Engineer: The target is a STAS domain-containing protein from Planctomycetaceae, possibly just one domain of it: MTDLSKHFHLYKRGKLTLIGFDARHLDDPTIAADCLDRLLELVDSHQCEVLVVDLMDVKVVSSWILGVLAAVKRHGIDVELYHPTAELRDVLATTHLDNLLHIRHDKQTDETS

The starting design is a 92-residue minibinder: SKELEKLFDELLKAFNEGIENNDFSKAFPVAERIFKILSKKSKKHFSKEIKKYKKAVKKAKKLNKKDQDIVLIFFTIVLDFLILLFKYEKNQ

The predicted pose of the binder on its target:
Amino acid sequence: MTDLSKHFHLYKRGKLTLIGFDARHLDDPTIAADCLDRLLELVDSHQCEVLVVDLMDVKVVSSWILGVLAAVKRHGIDVELYHPTAELRDVLATTHLDNLLHIRHDKQTDETS
Amino acid sequence: SKELEKLFDELLKAFNEGIENNDFSKAFPVAERIFKILSKKSKKHFSKEIKKYKKAVKKAKKLNKKDQDIVLIFFTIVLDFLILLFKYEKNQ
Repeated sequence: MTDLSKHFHLYKRGKLTLIGFDARHLDDPTIAADCLDRLLELVDSHQCEVLVVDLMDVKVVSSWILGVLAAVKRHGIDVELYHPTAELRDVLATTHLDNLLHIRHDKQTDETS
Repeated sequence: SKELEKLFDELLKAFNEGIENNDFSKAFPVAERIFKILSKKSKKHFSKEIKKYKKAVKKAKKLNKKDQDIVLIFFTIVLDFLILLFKYEKNQ
């Protein structure tokens, strides 16, 4: 599956859908509406139940992404964040958006077997 | 200031109620009041950003109840800036 939007990259689709964000457009909030529309099309078309957003390759994330993801959550999709920056974690905590957008921990690397 | 701290707490409460109820009507006047009561130092330091985000609040007001997802996105951006403003004001 190719990119559904110039703002994110699809890695896995289905009930658990994994995307990455393209940092090239993180500083323009007017793009946010298009990004939301594309994400909603993606999650609807694949019966997505959990959207995992990989932020590992994003050096700077603007707060408009949090607003887009909060909107996806309001449409009934569970949203998890993978490797958010310290700055983003601070915004999540201060705004209480961490009650809606759960930070996915890297339990596979920390778990004793 | 103590008024700014109170308004910031009100903003956070109104923002979260807005998400829950899909209605940010309570948040808009609180944000507008915060922009009004900022110190002269803060207004000078952040003059470009304040102008930008005042416009964003006006846009979000026009879209309230018409496009709630876009309102959420714009208000999240404004809220992030207001957190920065609040931190700056506390360090004065």

How does it sit?

Analyst: All structures and outcomes here are a model's predictions, plausible but never checked by measurement. The binder's fourth helix lies across a mostly helical surface, with I73, T76 and I77 around the target's W64, L66 and G67. Its first helix meets the target's T95, H96 and L97. Binder D69 and K87 form salt bridges with target R74 and D90, respectively.

Engineer: Binder F15 rests on target L97, and Q68 makes a backbone hydrogen bond with target R74. Does the F15Y, Q68F variant bind more tightly?

Analyst: No, predicted binding is weaker, with no reliable placement on the target. The added hydroxyl or the new ring may fit poorly.

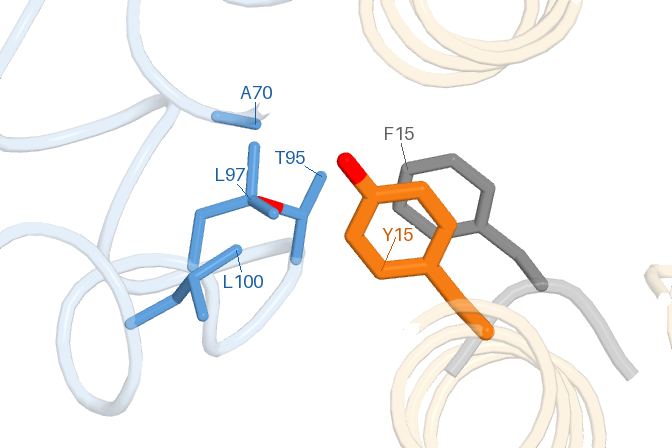
F15Y near target T95 and L97, with the old side chain gray, the new one orange and target residues blue. Dashes in these pictures mark polar contacts in a single prediction; the text counts only contacts that most of the models share.

Engineer: Binder N16 hydrogen-bonds to the target's T95 backbone and touches H96. Is N16H likely to make the binder stickier?

Analyst: Yes, likely far stickier, and it becomes the best design so far. Histidine keeps both interactions and also reaches target L97. Its ring probably adds packing surface while still satisfying the backbone.

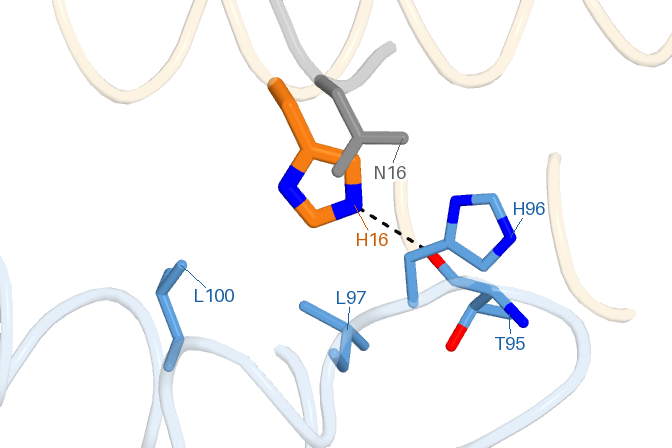
N16H beside target T95, H96, L97 and L100.

Engineer: Binder L12 contacts target T95, and L72 contacts target A70, A71 and R74. Verdict on L12V with L72I?

Analyst: Strongly beneficial in the prediction, so both carry forward. V12 touches target T95 and H96, while I72 moves onto G67. Binder H16 gains target L100 and I83 gains V91, though F15 and I19 lose contacts. The beta-branched side chains may let the helices seat better, but neither can be credited alone.

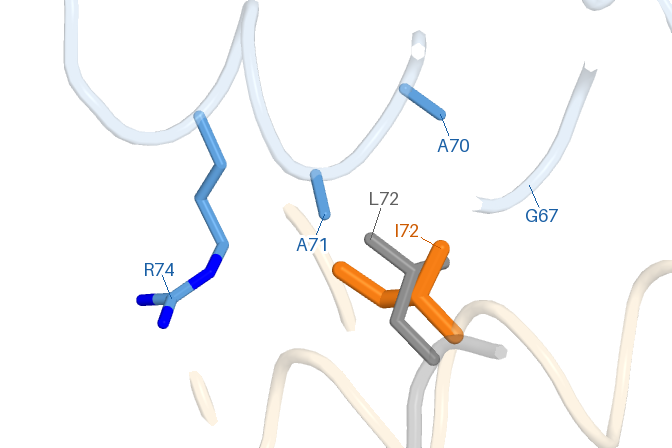
L72I among target G67, A70, A71 and R74.

Engineer: Binder I19 grazes target L100, N21 has no steady partner, and I72 sits on target G67. Say whether I19V, N21K and I72L together raise binding.

Analyst: They don't; predicted binding falls sharply. V19 makes a backbone hydrogen bond with target R74, K21 brushes that arginine, and L72 returns to target A70 and A71. However, binder H16 loses target L100, D69 its salt bridge, and D80 its hydrogen bond to target S63. Those losses, or lysine's charge near arginine, may explain the drop.

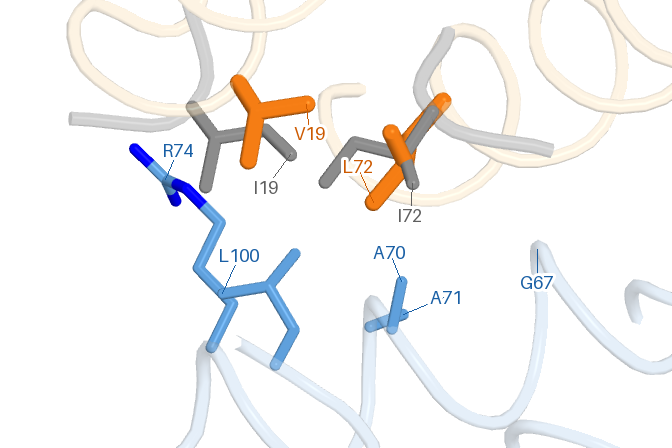
I72L and I19V near target A70, A71, R74 and L100.

Engineer: Binder I70 lies against target A33. Would I70M outcompete the best design so far?

Analyst: Plausibly not; they are modelled as evenly matched. Methionine keeps A33, apparently trading one adequate hydrophobic contact for another. Binder F74 gains target P29 and I77 gains S63, without evident benefit.

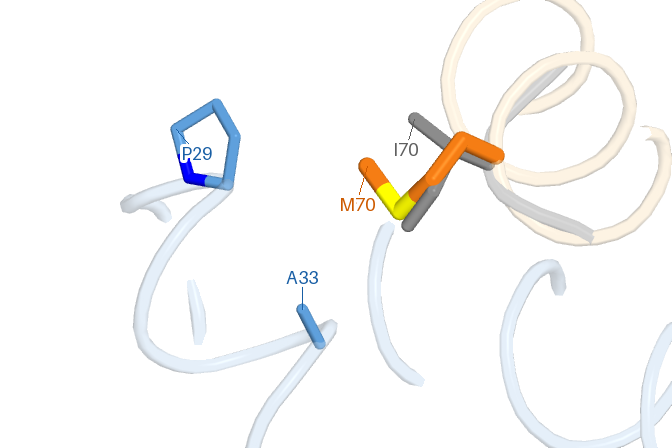
I70M beside target P29 and A33.

Engineer: Binder F8 touches target T94, T76 covers L66 and G67, and I83 meets V91 and T94. Would ordering F8N, T76Y and I83R together give me a better binder?

Analyst: No, a much worse one is predicted, with no dependable docking. Two hydrophobic side chains turn polar, and tyrosine may be too large where the helix passes close to the target's glycine.

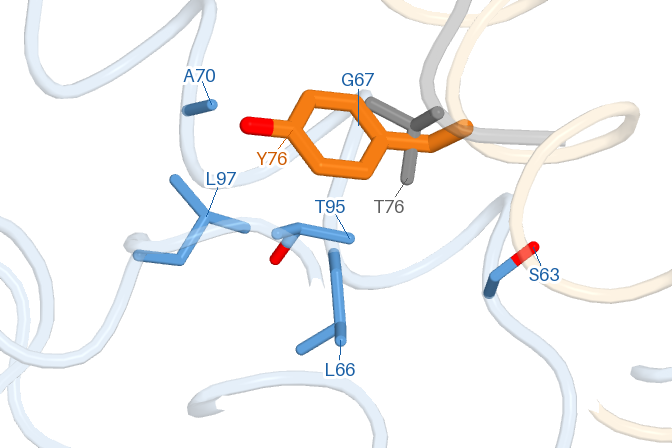
T76Y near target S63, L66, G67 and L97.

Engineer: Binder I70 touches target A33, T76 covers L66 and G67, and D80 hydrogen-bonds to S63. Does the I70K, T76V, D80G variant bind more tightly?

Analyst: No, computed binding is essentially unchanged. K70 and G80 scarcely reach their partners, while V76 keeps threonine's contacts and adds target L97. Valine has a similar shape without the hydroxyl, so extra packing may offset the losses, or those contacts may matter little.

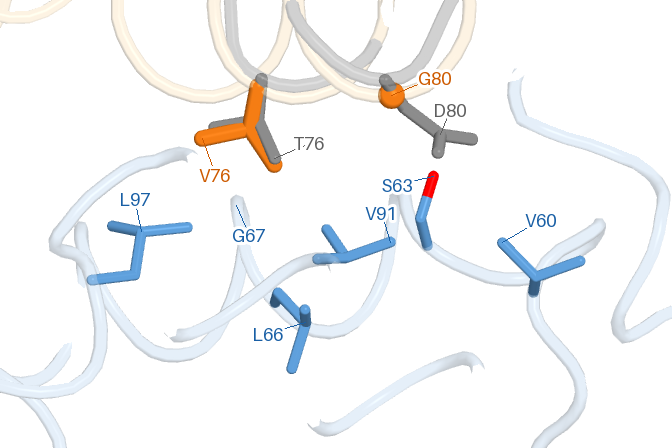
T76V and D80G near target S63, L66, G67 and L97.

Engineer: Binder H16 bonds to the target's T95 backbone and lies against H96, L97 and L100, while D80 bonds to S63. Is H16N with D80G likely to be stickier?

Analyst: No, likely far less sticky. N16 keeps only the hydrogen bond, and G80 hardly meets target S63. Binder F15 and I19 regain contacts, evidently too little to compensate. Since D80G was tolerated in another combination and N16H helped alone, the missing ring is the likelier cause.

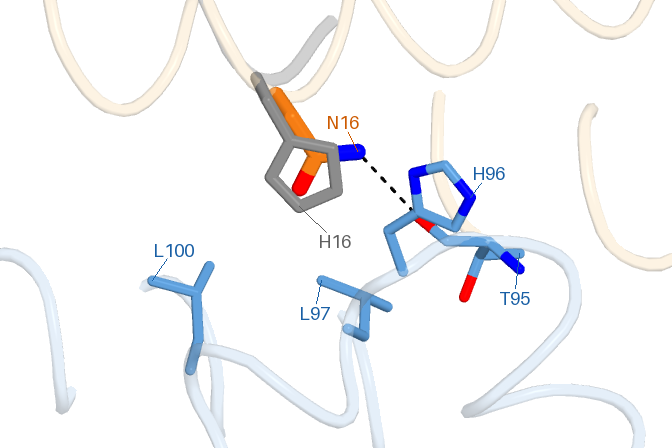
H16N beside target T95, H96, L97 and L100.

Engineer: Binder N22 brushes target R74, I73 nestles against A32, G67 and V68, and D80 bonds to S63. Verdict on N22Q, I73F and D80W?

Analyst: Severely detrimental in the model, which finds no convincing arrangement. Large aromatics on the binder's contact face may hold the helix off the target, though the individual effects are unresolved.

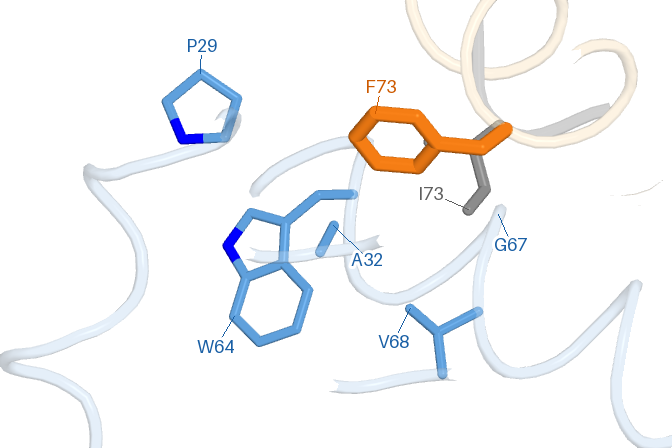
I73F among target A32, W64, G67 and V68.

Engineer: Binder Q68 grazes target R74. D69 pairs with that arginine, hydrogen-bonds to target H75 and touches L36 and A71. Say whether Q68N with D69Y raises binding.

Analyst: It doesn't; predicted binding drops steeply, and the placement becomes uncertain. Tyrosine is bulky and cannot form the salt bridge, making it the stronger suspect.

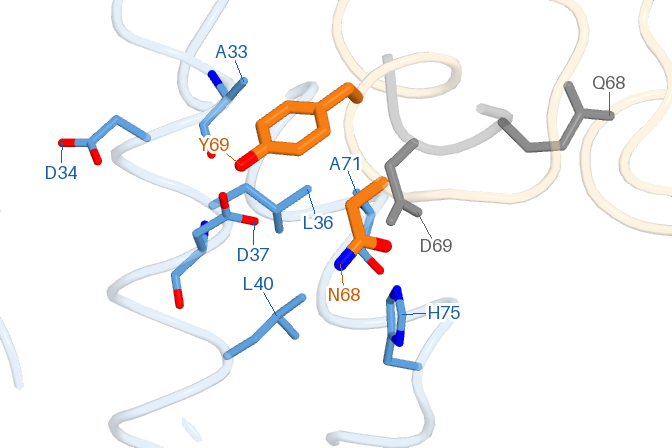
D69Y and Q68N near target L36, A71 and H75, with the variant laid onto the earlier design's pose.

Engineer: Binder I19 skims target L100, D80 bonds to S63, and K87 pairs with D90. Would I19T, D80E and K87R together outcompete the best design so far?

Analyst: No, the variant would plausibly lose badly, and it has no trustworthy modelled pose. The charges are preserved, so altered reach or the more polar threonine might matter, but the contacts offer no explanation.

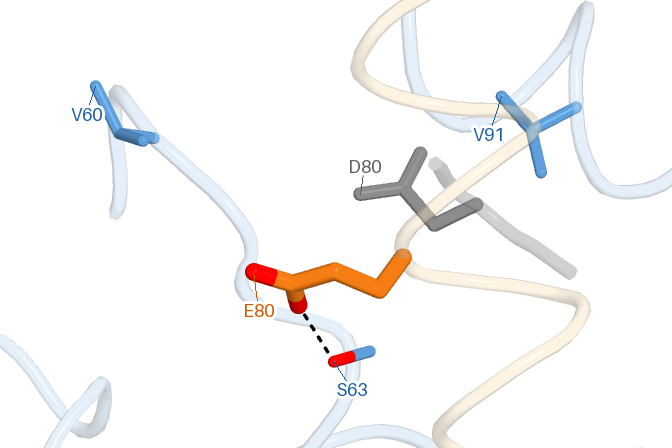
D80E near target V60, S63 and V91.

Engineer: Binder N22, in a loop, just reaches target R74, and L79 rests on T95. Would ordering N22D with L79M give me a better binder?

Analyst: No, an equivalent one is expected. D22 forms a salt bridge with target R74, binder Q68 settles against that arginine, and M79 keeps target T95. Competition from water may limit what the charge pair contributes.

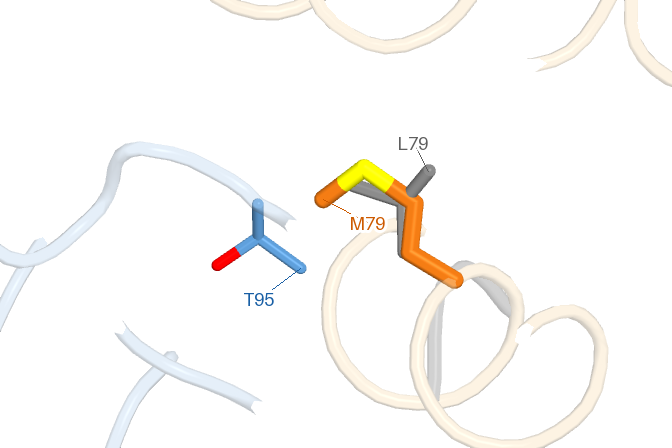
L79M beside target T95.

Engineer: Binder D80 both touches and hydrogen-bonds to target S63. Does D80V alone bind more tightly?

Analyst: No, predicted binding is about the same. Valine keeps the contact without the bond, suggesting that the bond is dispensable. Binder I72 gains target A70 and I77 gains S63, while L79 leaves T95.

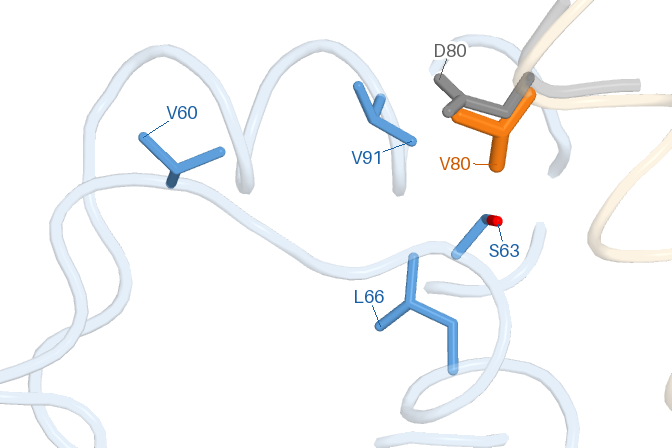
D80V near target V60, S63, L66 and V91.

Engineer: Binder Q68 skims target R74, while D69 engages R74, H75, L36 and A71. Is Q68E with D69E likely to be stickier?

Analyst: No, likely less sticky. The binder shifts: E68 takes over the salt bridge and touches target L36, while E69 moves to A33 and loses the H75 bond. Despite some gains elsewhere, binder I70 leaves target A33 and I73 leaves A32 and G67. Where the acid sits, and how far it reaches, probably matter as well as its charge.

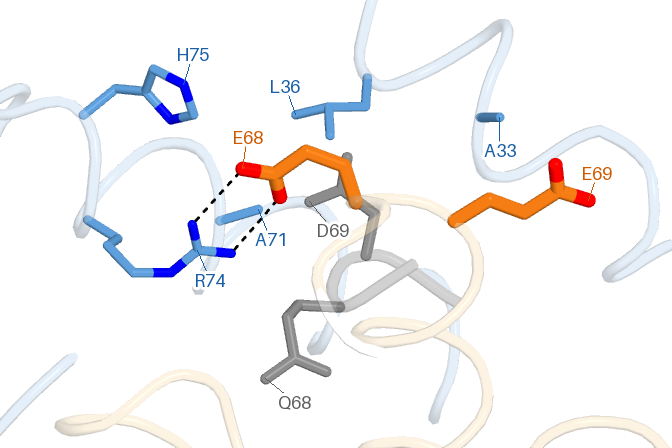
D69E and Q68E near target A33, L36, R74 and H75, with the old binder laid onto the new pose.

Engineer: Binder F8 meets target T94, V12 meets T95 and H96, and I70 meets A33. Verdict on F8L, V12A and I70L?

Analyst: Heavily detrimental by prediction, with no credible docked structure. Shrinking two side chains on the binder's first helix may leave it poorly supported. Position 70 has tolerated other residues, so it seems less suspect.

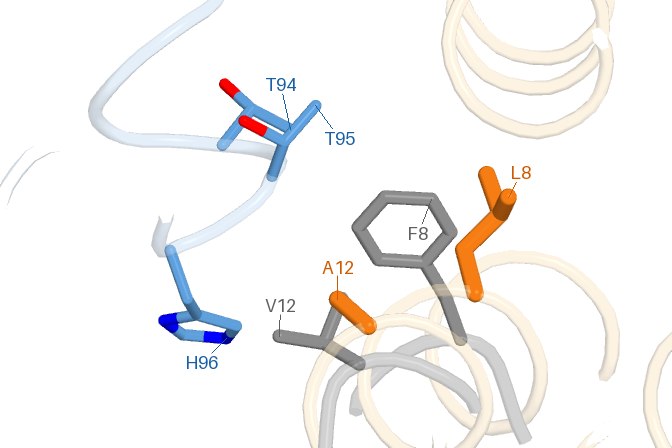
V12A and F8L beside target T94, T95 and H96.

Engineer: Taking binder F8 and its contact with target T94 alone, say whether F8I raises binding.

Analyst: It doesn't; it lowers computed binding. I8 has no lasting target contact, and binder V12 loses target T95, although F15 regains L97. Phenylalanine probably supplies reach that isoleucine lacks.

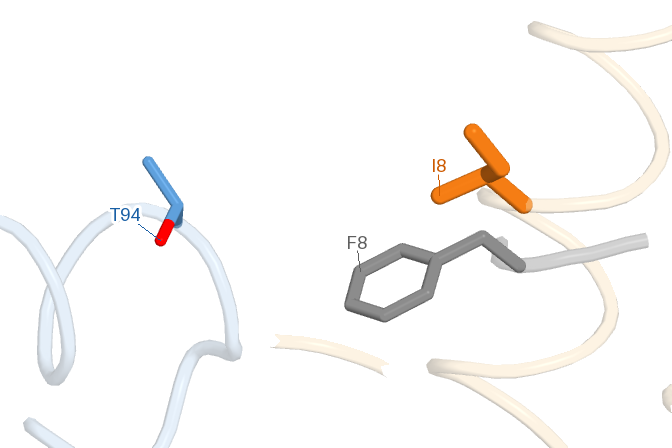
F8I beside target T94.

Engineer: Binder N22 brushes target R74, I70 touches A33, and D80 bonds to S63. Would N22D, I70M and D80V together outcompete the best design so far?

Analyst: Yes, plausibly they would, and all three carry forward. D22 pairs with target R74, M70 spans P29 and A33, and V80 rests on S63. Binder I72 gains target A70, I73 gains W64 and F74 gains P29, while L79 loses T95. Each substitution appeared earlier in a neutral variant, so small benefits may be adding up.

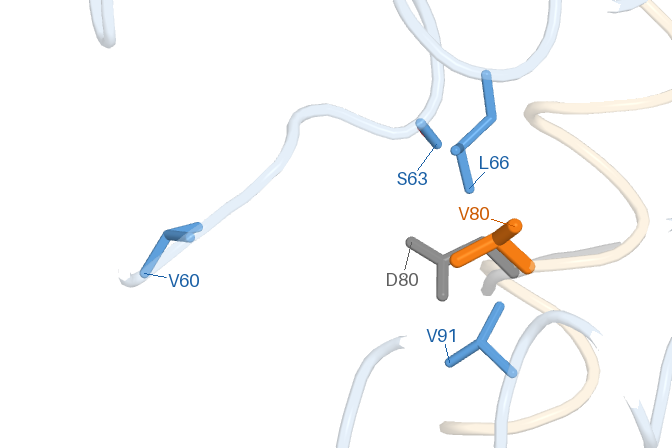
D80V near target V60, S63, L66 and V91.

Engineer: Binder I72 now contacts target A70, A71 and R74, T76 covers L66 and G67, and I77 meets S63 and W64. Would ordering I72D, T76S and I77L together give me a better binder?

Analyst: No, a far worse one is predicted, without a reliable pose. Burying aspartate against alanines is probably costly even near an arginine, and the other substitutions may loosen the fit.

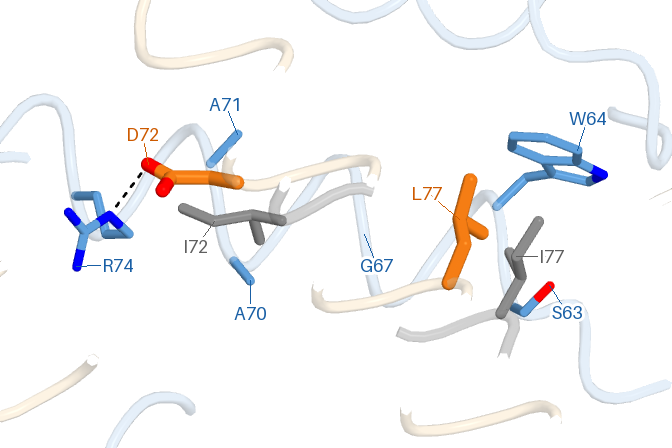
I72D and I77L near target S63, W64, A70, A71 and R74.

Engineer: Which design comes out best overall?

Analyst: The one carrying L12V, N16H, N22D, I70M, L72I and D80V, with a confidently modelled interface and far better predicted binding than the start: SKELEKLFDELVKAFHEGIENDDFSKAFPVAERIFKILSKKSKKHFSKEIKKYKKAVKKAKKLNKKDQDMVIIFFTIVLVFLILLFKYEKNQ

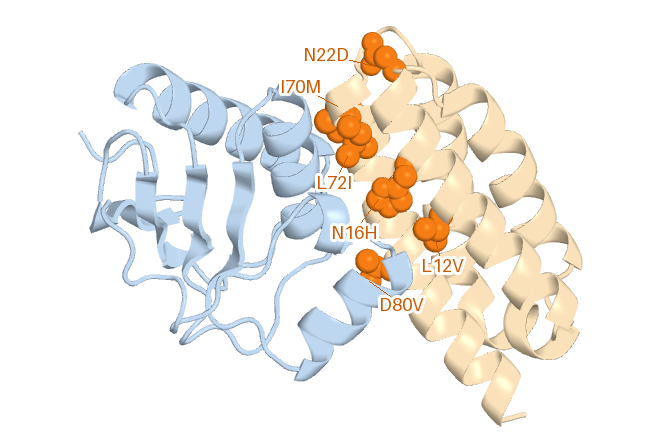
The final complex, with the target pale blue, the binder pale orange and side chains that differ from the start as orange spheres.

Engineer: What does this target want from a binder?

Analyst: Around the target's T94 to L100, the predictions favor phenylalanine at binder position 8 and histidine at 16, which combines a backbone hydrogen bond with packing. Valine at 12 and isoleucine at 72 are favored as a pair. Across the target's S63 to A71, they favor compact, branched side chains such as binder I73, T76 and I77, with I83 meeting target V91 and T94. Target R74 and H75 suit aspartate at binder 69, while D22, M70 and V80 show a predicted benefit in combination.

The predictions argue against trimming the side chains at binder 8 or 16. Bulky aromatics at 69, 73, 76 or 80, and charge at 72 or 83, also look risky, though those warnings rest on variants with several substitutions.